Interviewer: The target is a DUF6508 domain-containing protein from Brevundimonas: MLTTLSKLANQLDATPDEIFVVWERTGTGFTYAKYAPVFHAWERALGAIGLGGPSDVYDRMLKGEPVPNPSLETIAIADQATLLGYATYIVRSERFSEGHIASCHGKGYLAAIVRRLAQLDNA

The starting design is a minibinder of 94 residues: MSKVLKKLKKFAKKLEKMLEKAGGLDEKAKLLFHYILQTIKDYFPKNPTLISQFREIQAEMVKHPKDYKKTIKRLIKTIDENEGIFESYEEEEN

Here is the predicted structure of the unmutated complex.
Amino acid sequence: MLTTLSKLANQLDATPDEIFVVWERTGTGFTYAKYAPVFHAWERALGAIGLGGPSDVYDRMLKGEPVPNPSLETIAIADQATLLGYATYIVRSERFSEGHIASCHGKGYLAAIVRRLAQLDNA
Amino acid sequence: MSKVLKKLKKFAKKLEKMLEKAGGLDEKAKLLFHYILQTIKDYFPKNPTLISQFREIQAEMVKHPKDYKKTIKRLIKTIDENEGIFESYEEEEN
């Protein structure tokens, strides 16, 4: 039986890049990324484990302490605190590169994070 | 100029301005530095010597944040010294 989190991961994997992000233009010519509702569902799901608040793993990443680089392999074995750190980094890095979240979606990281969280919830 | 080199130079200059404005290493500057390092790791995952050079500079800035002026110049110099590698990056198709 698929959990709610597993269904969200499948929705993310099934969302093509051109649906996941739409580039919209302001009246002054700046473009910005408008993300699909499935991304906001992802944010809400991660909110349950503290997305938007403090994260010790995120702080360690910023200090240059040893945290495994985000990848499909490291996400697949991550604990909840590490998943929160990865998610926090992904969301906050958008401020430096419009579309960073979409890049992570294309790499499968958003779905992998939620799929791993579903595994941890069932363990 | 390659896409990655352009990105690294832009963000290193932004980081320098952020450090000067804050008078030190605040959270935004730490995040941008980490983003720079992660960019290098993403583009050159099989070049540990390159990654290590930048990781050492990050560690120095975190350990001695009051010396940020020296350390940011070291970052910029290290980007310049590795321009050949950064210019050699081949773009992948979407």

What is the site like?

Designer: It is mostly helical. The target offers hydrophobic and aromatic side chains, including M61, L62, Y89 and F96, positive charges at R92, R95 and K107, and a loop around N69 and P70. Every structure and binding effect here is computed rather than measured. The starting design has no reliably predicted bound position. Each new design is made from, and compared with, the best so far, called the template.

Interviewer: Is H34Q bad news for binding?

Designer: No, predicted binding rises. The binder now docks convincingly, with Q34, on its second helix, against target M61, L62 and Y89. A flexible amide may fit there more easily than a histidine ring. This becomes the template.

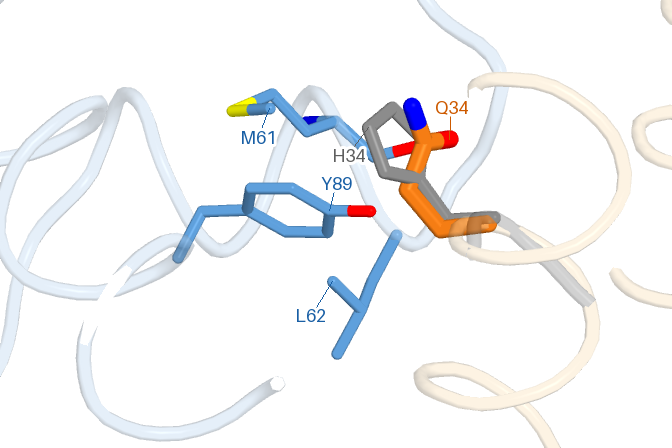
H34Q beside target M61, L62 and Y89, with the old side chain gray, the new one orange and target residues blue. Only one of the repeated predictions is pictured each time, with dashes for its possible hydrogen bonds; a bond that most other predictions lack is treated as absent in the text.

Interviewer: If we make E27S and V62Q, do we lose affinity?

Designer: Yes, predicted affinity falls sharply. In helix 2, E27 formed a salt bridge with target R92, and in helix 3, V62 rested against target K63. Now no dependable complex emerges. Either the lost charge or the altered packing could be responsible, and the template keeps both original residues.

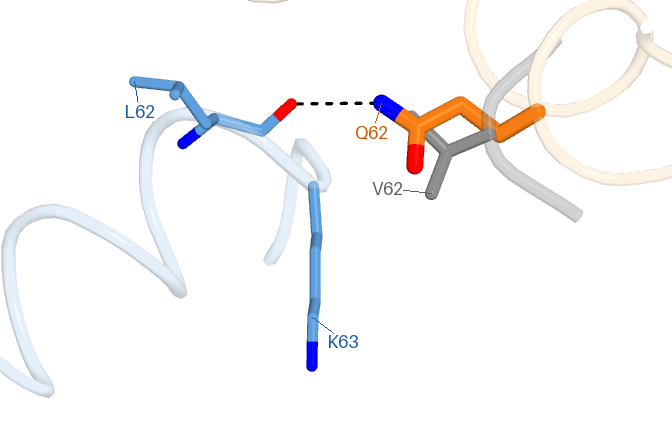
V62Q beside target L62 and K63.

Interviewer: Suppose K30R, L32G and E87D were introduced. What would happen?

Designer: Binding would likely improve greatly. In helix 2, positions 30 and 32 go from packing against target L62 and F96, respectively, to grazing them. Position 87, in helix 4, makes no lasting contact either way.

Elsewhere, binder K14 gains a hydrogen bond to the backbone of target F96, M18 meets that same residue, and E27 pairs with target R95. Binder L31 leaves target F96, and Y35 loses its bond to target S97. Removing the leucine may let the target's ring reach helix 1, though this design cannot separate the substitutions. All three enter the template.

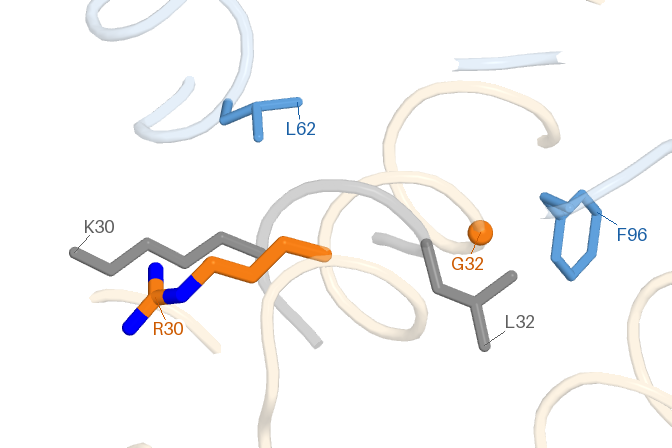
K30R and L32G beside target L62 and F96.

Interviewer: Are Y35I and Q38V bad news?

Designer: Yes, modelled binding suffers. Both helix 2 positions still contact the target, but Y35's hydrogen bond to target H100 disappears, as does Q38's to target N69. Hydrocarbon side chains cannot replace those bonds, which may explain the decline. The template stands.

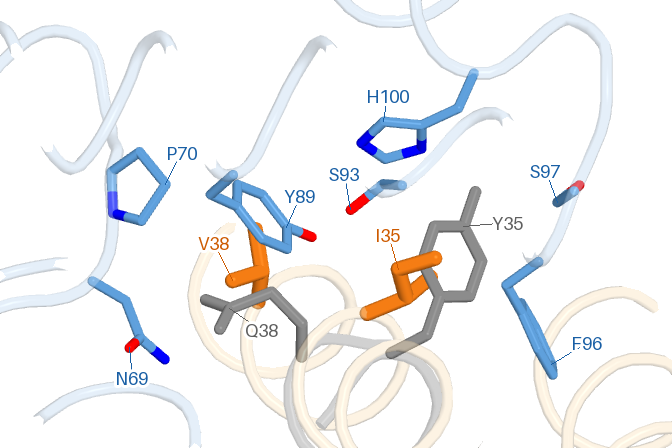
Y35I and Q38V among target N69, P70, Y89, F96 and H100.

Interviewer: Do we lose affinity with G32L, Y35L and D42N?

Designer: Yes, a large loss is predicted, with no trustworthy docking left. These helix 2 substitutions restore bulk near target F96, remove the tyrosine bonded to target H100, and neutralize the salt bridge partner of target K107. Any could contribute, and none is kept.

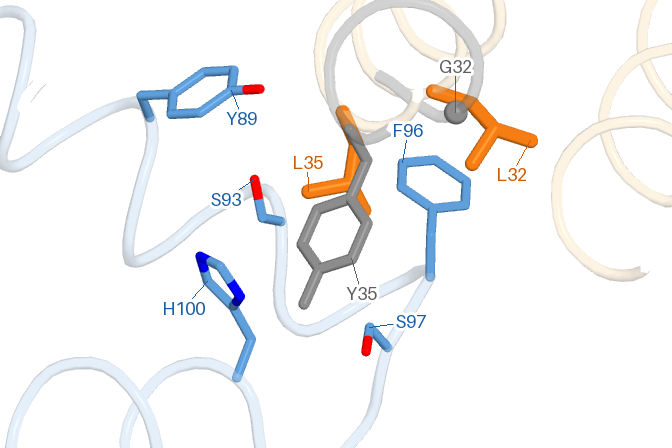
Y35L and G32L near target Y89, S93, F96, S97 and H100.

Interviewer: What would happen with G32L and Q34H?

Designer: Binding would probably weaken severely. Both restore starting residues, and the binder again lacks a convincing placement. It gives up the glutamine fitted against target M61, L62 and Y89, and presumably the room beside target F96. The template is unchanged.

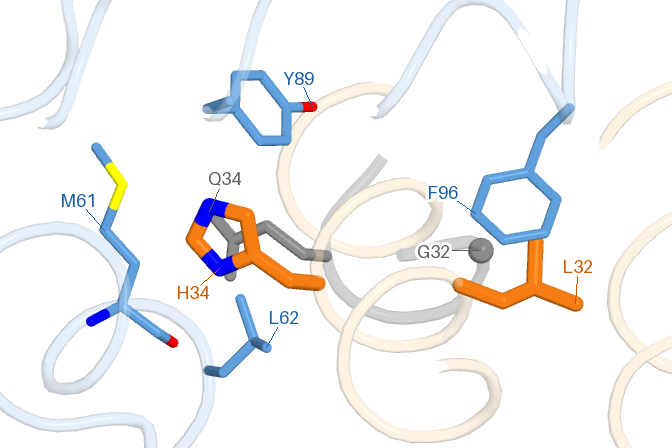
Q34H and G32L beside target M61, L62, Y89 and F96.

Interviewer: Real talk, are F11D and K41Q bad news?

Designer: No, good news: computed binding rises. In helix 1, D11 touches target F96, as the phenylalanine did. In helix 2, K41 simply leaned on target N69, whereas Q41 also hydrogen bonds to it and to the backbone of target P70. An amide, able to donate and accept hydrogen bonds, plausibly suits this loop.

Nearby bonds shift too: Q34 replaces Q38 as a partner of target N69, and Y35 switches from target H100 to S97. Neither substitution can take sole credit, and both join the template.

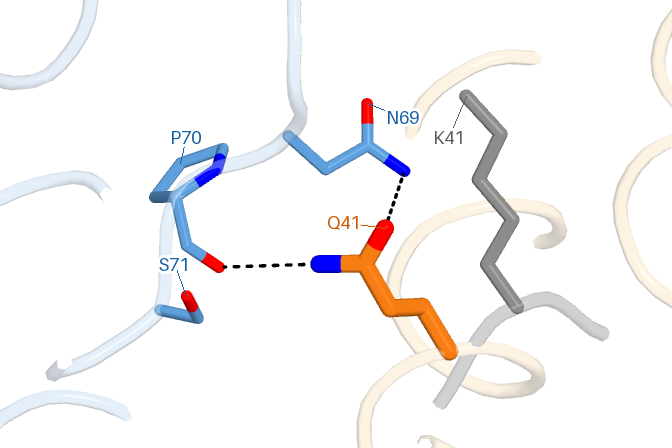
K41Q beside target N69, P70 and S71.

Interviewer: If we make G32R, does affinity drop?

Designer: Yes, it is predicted to drop steeply. The arginine only brushes target F96 and S97, but F96 loses binder D11 and K14 and instead meets binder K28 and L31. A side chain at position 32 seems to steer that ring away from helix 1. Glycine stays.

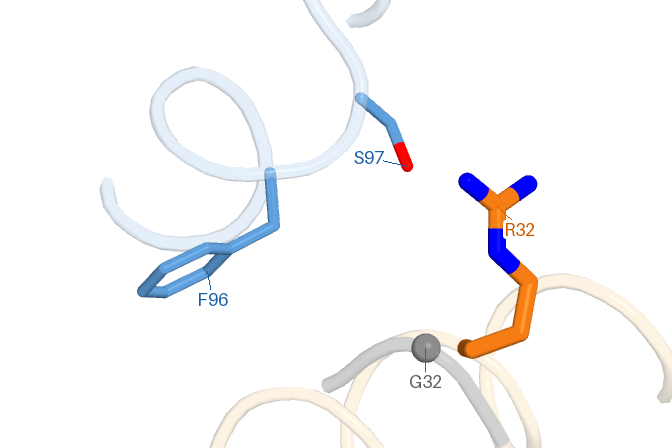
G32R beside target F96 and S97.

Interviewer: Suppose we introduce M18F and L37N. What follows?

Designer: Probably little change in binding. In helix 1, phenylalanine lies against target F96 as methionine did, so either hydrophobic residue appears to serve. Position 37, in helix 2, still only skims target N69. Binder R55 gains a bond to the backbone of target E65, while Q38 loses target Y89. The template stays as it is.

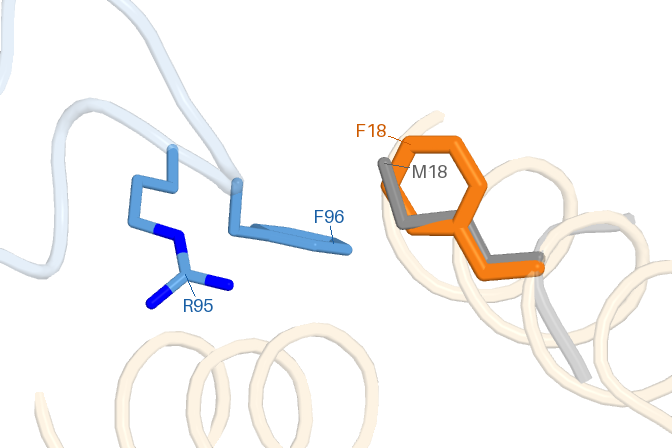
M18F beside target R95 and F96.

Interviewer: Are D11E and L31F bad for binding?

Designer: Yes, predicted binding suffers badly. L31, in helix 2, nestles among target Y58, L62, Y89, R92 and R95. Phenylalanine there drops target R95 and reaches S93 and F96, while binder positions 11, 14 and 18 all lose F96. The larger ring may disrupt that arrangement, although the longer acid at 11 could contribute. Neither is retained.

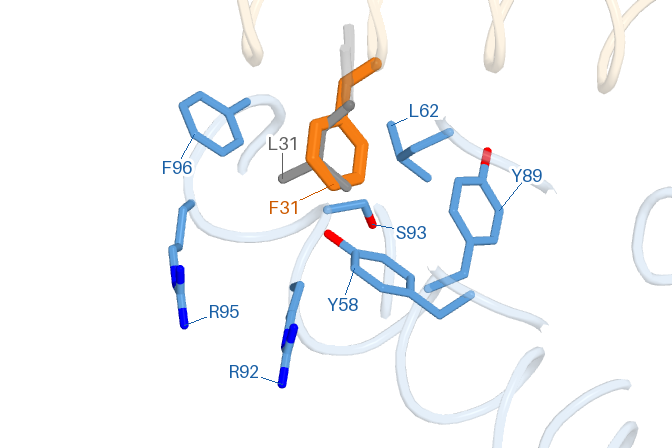
L31F among target Y58, L62, Y89, R92, S93, R95 and F96.

Interviewer: Does G32I cost us affinity?

Designer: Yes, a great deal in the prediction. Isoleucine hardly contacts target F96, yet that residue trades binder D11, K14 and M18 for K28 and L31. A hydrophobic side chain thus does much what the charged arginine does, suggesting that bulk is the problem. The template keeps G32.

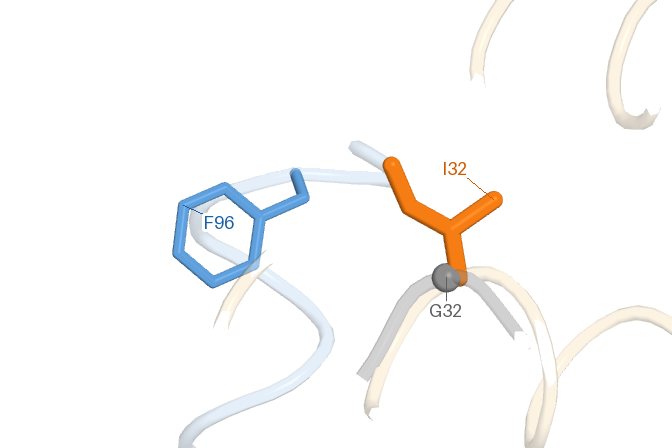
G32I beside target F96.

Interviewer: What would Q34G, Q38N and R55N do together?

Designer: They would probably weaken binding greatly. All three shorten a side chain. Position 34 loses target M61, L62, Y89 and N69. Position 38 loses target P70 and scarcely reaches Y89. Position 55, in helix 3, loses hydrogen bonds to target N69 and the V67 backbone. Reach appears to matter along this loop, and the template stands.

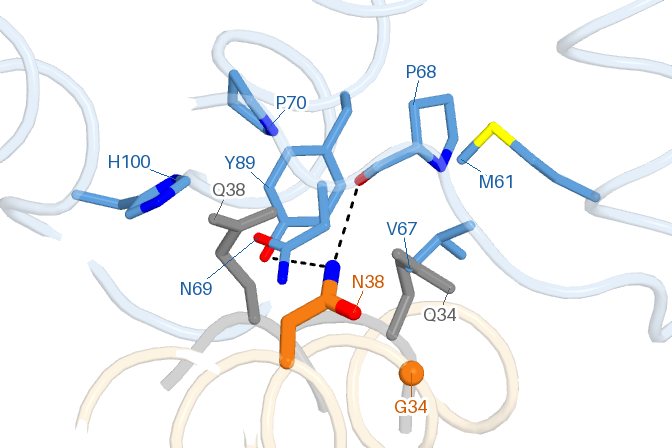
Q38N and Q34G near target M61, V67, N69, P70 and Y89.

Interviewer: Is combining D11N, Q41K and R55N bad news?

Designer: Yes, expected binding declines. N11 still touches target F96, but neither K41 nor N55 holds a stable contact, so their hydrogen bonds to the target loop are gone. That loss is a plausible cause, though the individual effects are unresolved. None carries forward.

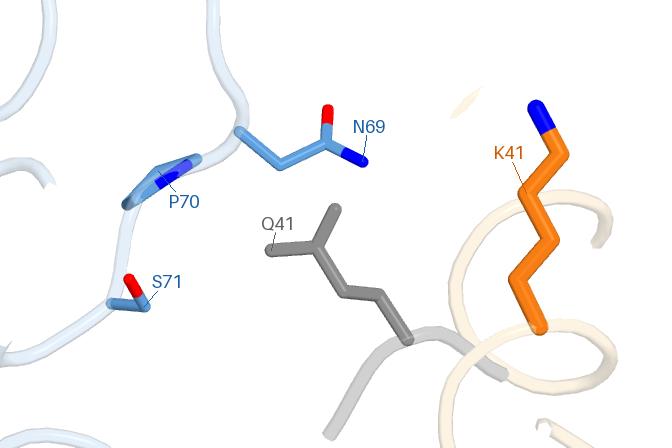
Q41K beside target N69, P70 and S71.

Interviewer: If we make R30M and Q34H, do we lose affinity?

Designer: Yes, modelled affinity falls. M30 preserves the contact with target L62. H34 sits against target M61 and Y89 and bonds to the M61 backbone, but lacks glutamine's contacts with target L62 and N69. This fits the earlier preference for glutamine, without excluding an effect of methionine. The template is unchanged.

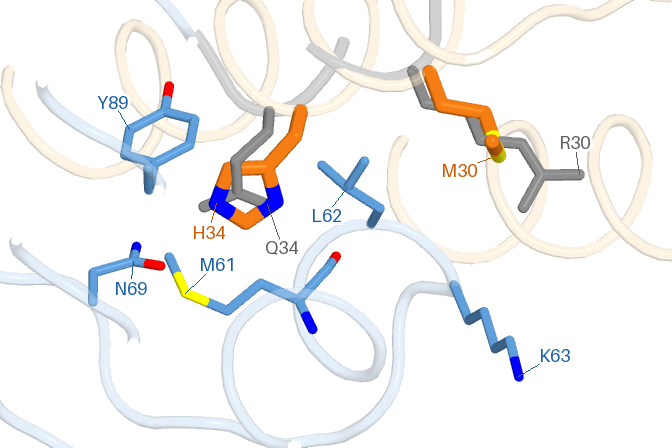
Q34H and R30M near target M61, L62, K63, N69 and Y89.

Interviewer: Suppose R30H and Y35Q were introduced. How would binding respond?

Designer: It would probably weaken. H30 adds a hydrogen bond to the backbone of target L62, but Q35 retains only target H100, losing tyrosine's contacts with F96 and S97. Glutamine may be too slender to span that surface. Neither substitution is adopted.

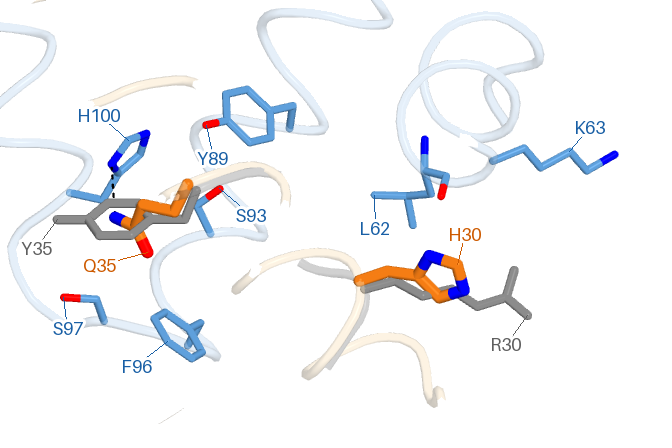
Y35Q and R30H near target L62, F96, S97 and H100.

Interviewer: Is K14V bad news?

Designer: Yes, computed binding suffers. Valine in this helix 1 position still touches target F96, but cannot make lysine's hydrogen bond to its backbone. Binder L31 also loses target Y89. Packing alone seems a poorer substitute for a long side chain with a donor at its tip, so K14 stays.

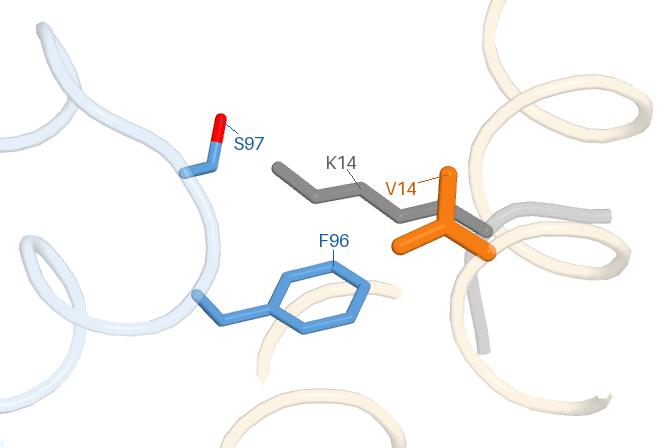
K14V beside target F96 and S97.

Interviewer: Do K7Q and Q34G lower affinity?

Designer: Yes, the predicted fall is large. Position 7, in helix 1, has no persistent contact before or after. The binder backbone at 34 and 35 now hydrogen bonds to target Y89, but glutamine's packing and its bond to target N69 vanish. That missing side chain is the likelier cause, though it is not changed alone. The template stands.

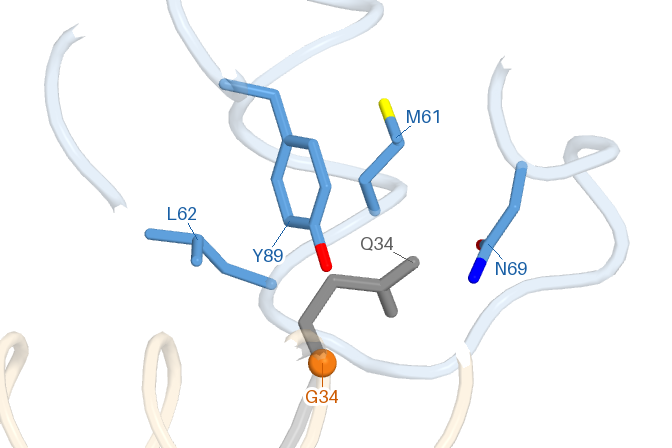
Q34G beside target M61, L62, N69 and Y89.

Interviewer: What would happen with L37F?

Designer: Binding would likely weaken. Leucine only grazes target N69, and phenylalanine has no regular partner, so direct contacts explain little. Further along helix 2, Q41 loses its bond to target P70, and D42 loses packing against target K107 and a bond to Y109. Since asparagine is tolerated here alongside M18F, added bulk may be disturbing its neighbors. L37 stays.

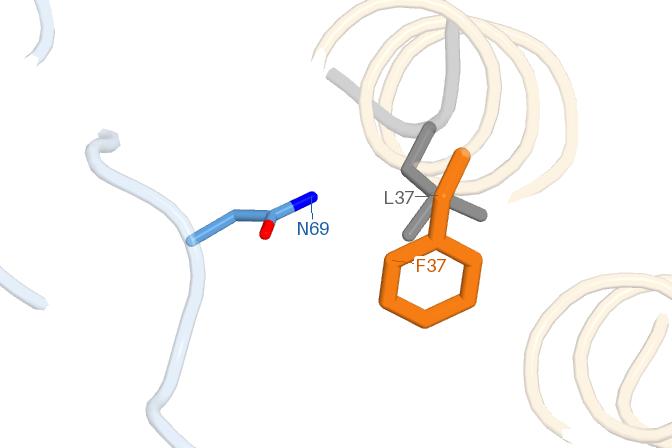
L37F beside target N69.

Interviewer: Which design is best overall?

Designer: The template carrying F11D, K30R, L32G, H34Q, K41Q and E87D. It has a confidently modelled interface and is predicted to bind far better than the start. Its sequence is: MSKVLKKLKKDAKKLEKMLEKAGGLDEKARLGFQYILQTIQDYFPKNPTLISQFREIQAEMVKHPKDYKKTIKRLIKTIDENEGIFDSYEEEEN

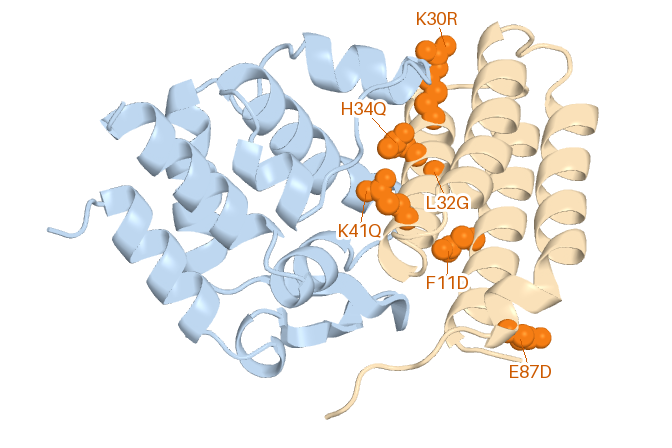
The final complex, with the target pale blue, the binder pale orange and side chains that differ from the start as orange spheres.

Interviewer: What does this target want from a binder?

Designer: The predictions favor an interface carried by helix 2, with room for target F96 to meet D11, K14, L15 and M18 on helix 1. The clearest evidence, from single substitutions, supports glycine at 32, glutamine at 34 and a hydrogen-bonding lysine at 14. Position 18 appears to accept methionine or phenylalanine.

Combined substitutions suggest leucine at 31, tyrosine at 35, and long polar side chains at 38, 41 and 55 to reach the target loop around N69 and P70. They also point to acids at 27 and 42, the first facing target R92 and R95, the second target K107.

The predictions disfavor added bulk at 32, phenylalanine at 37 and probably at 31, and shortening the side chains that bond to the loop. Even a position with almost no contact can matter, apparently because of the space it leaves for the target.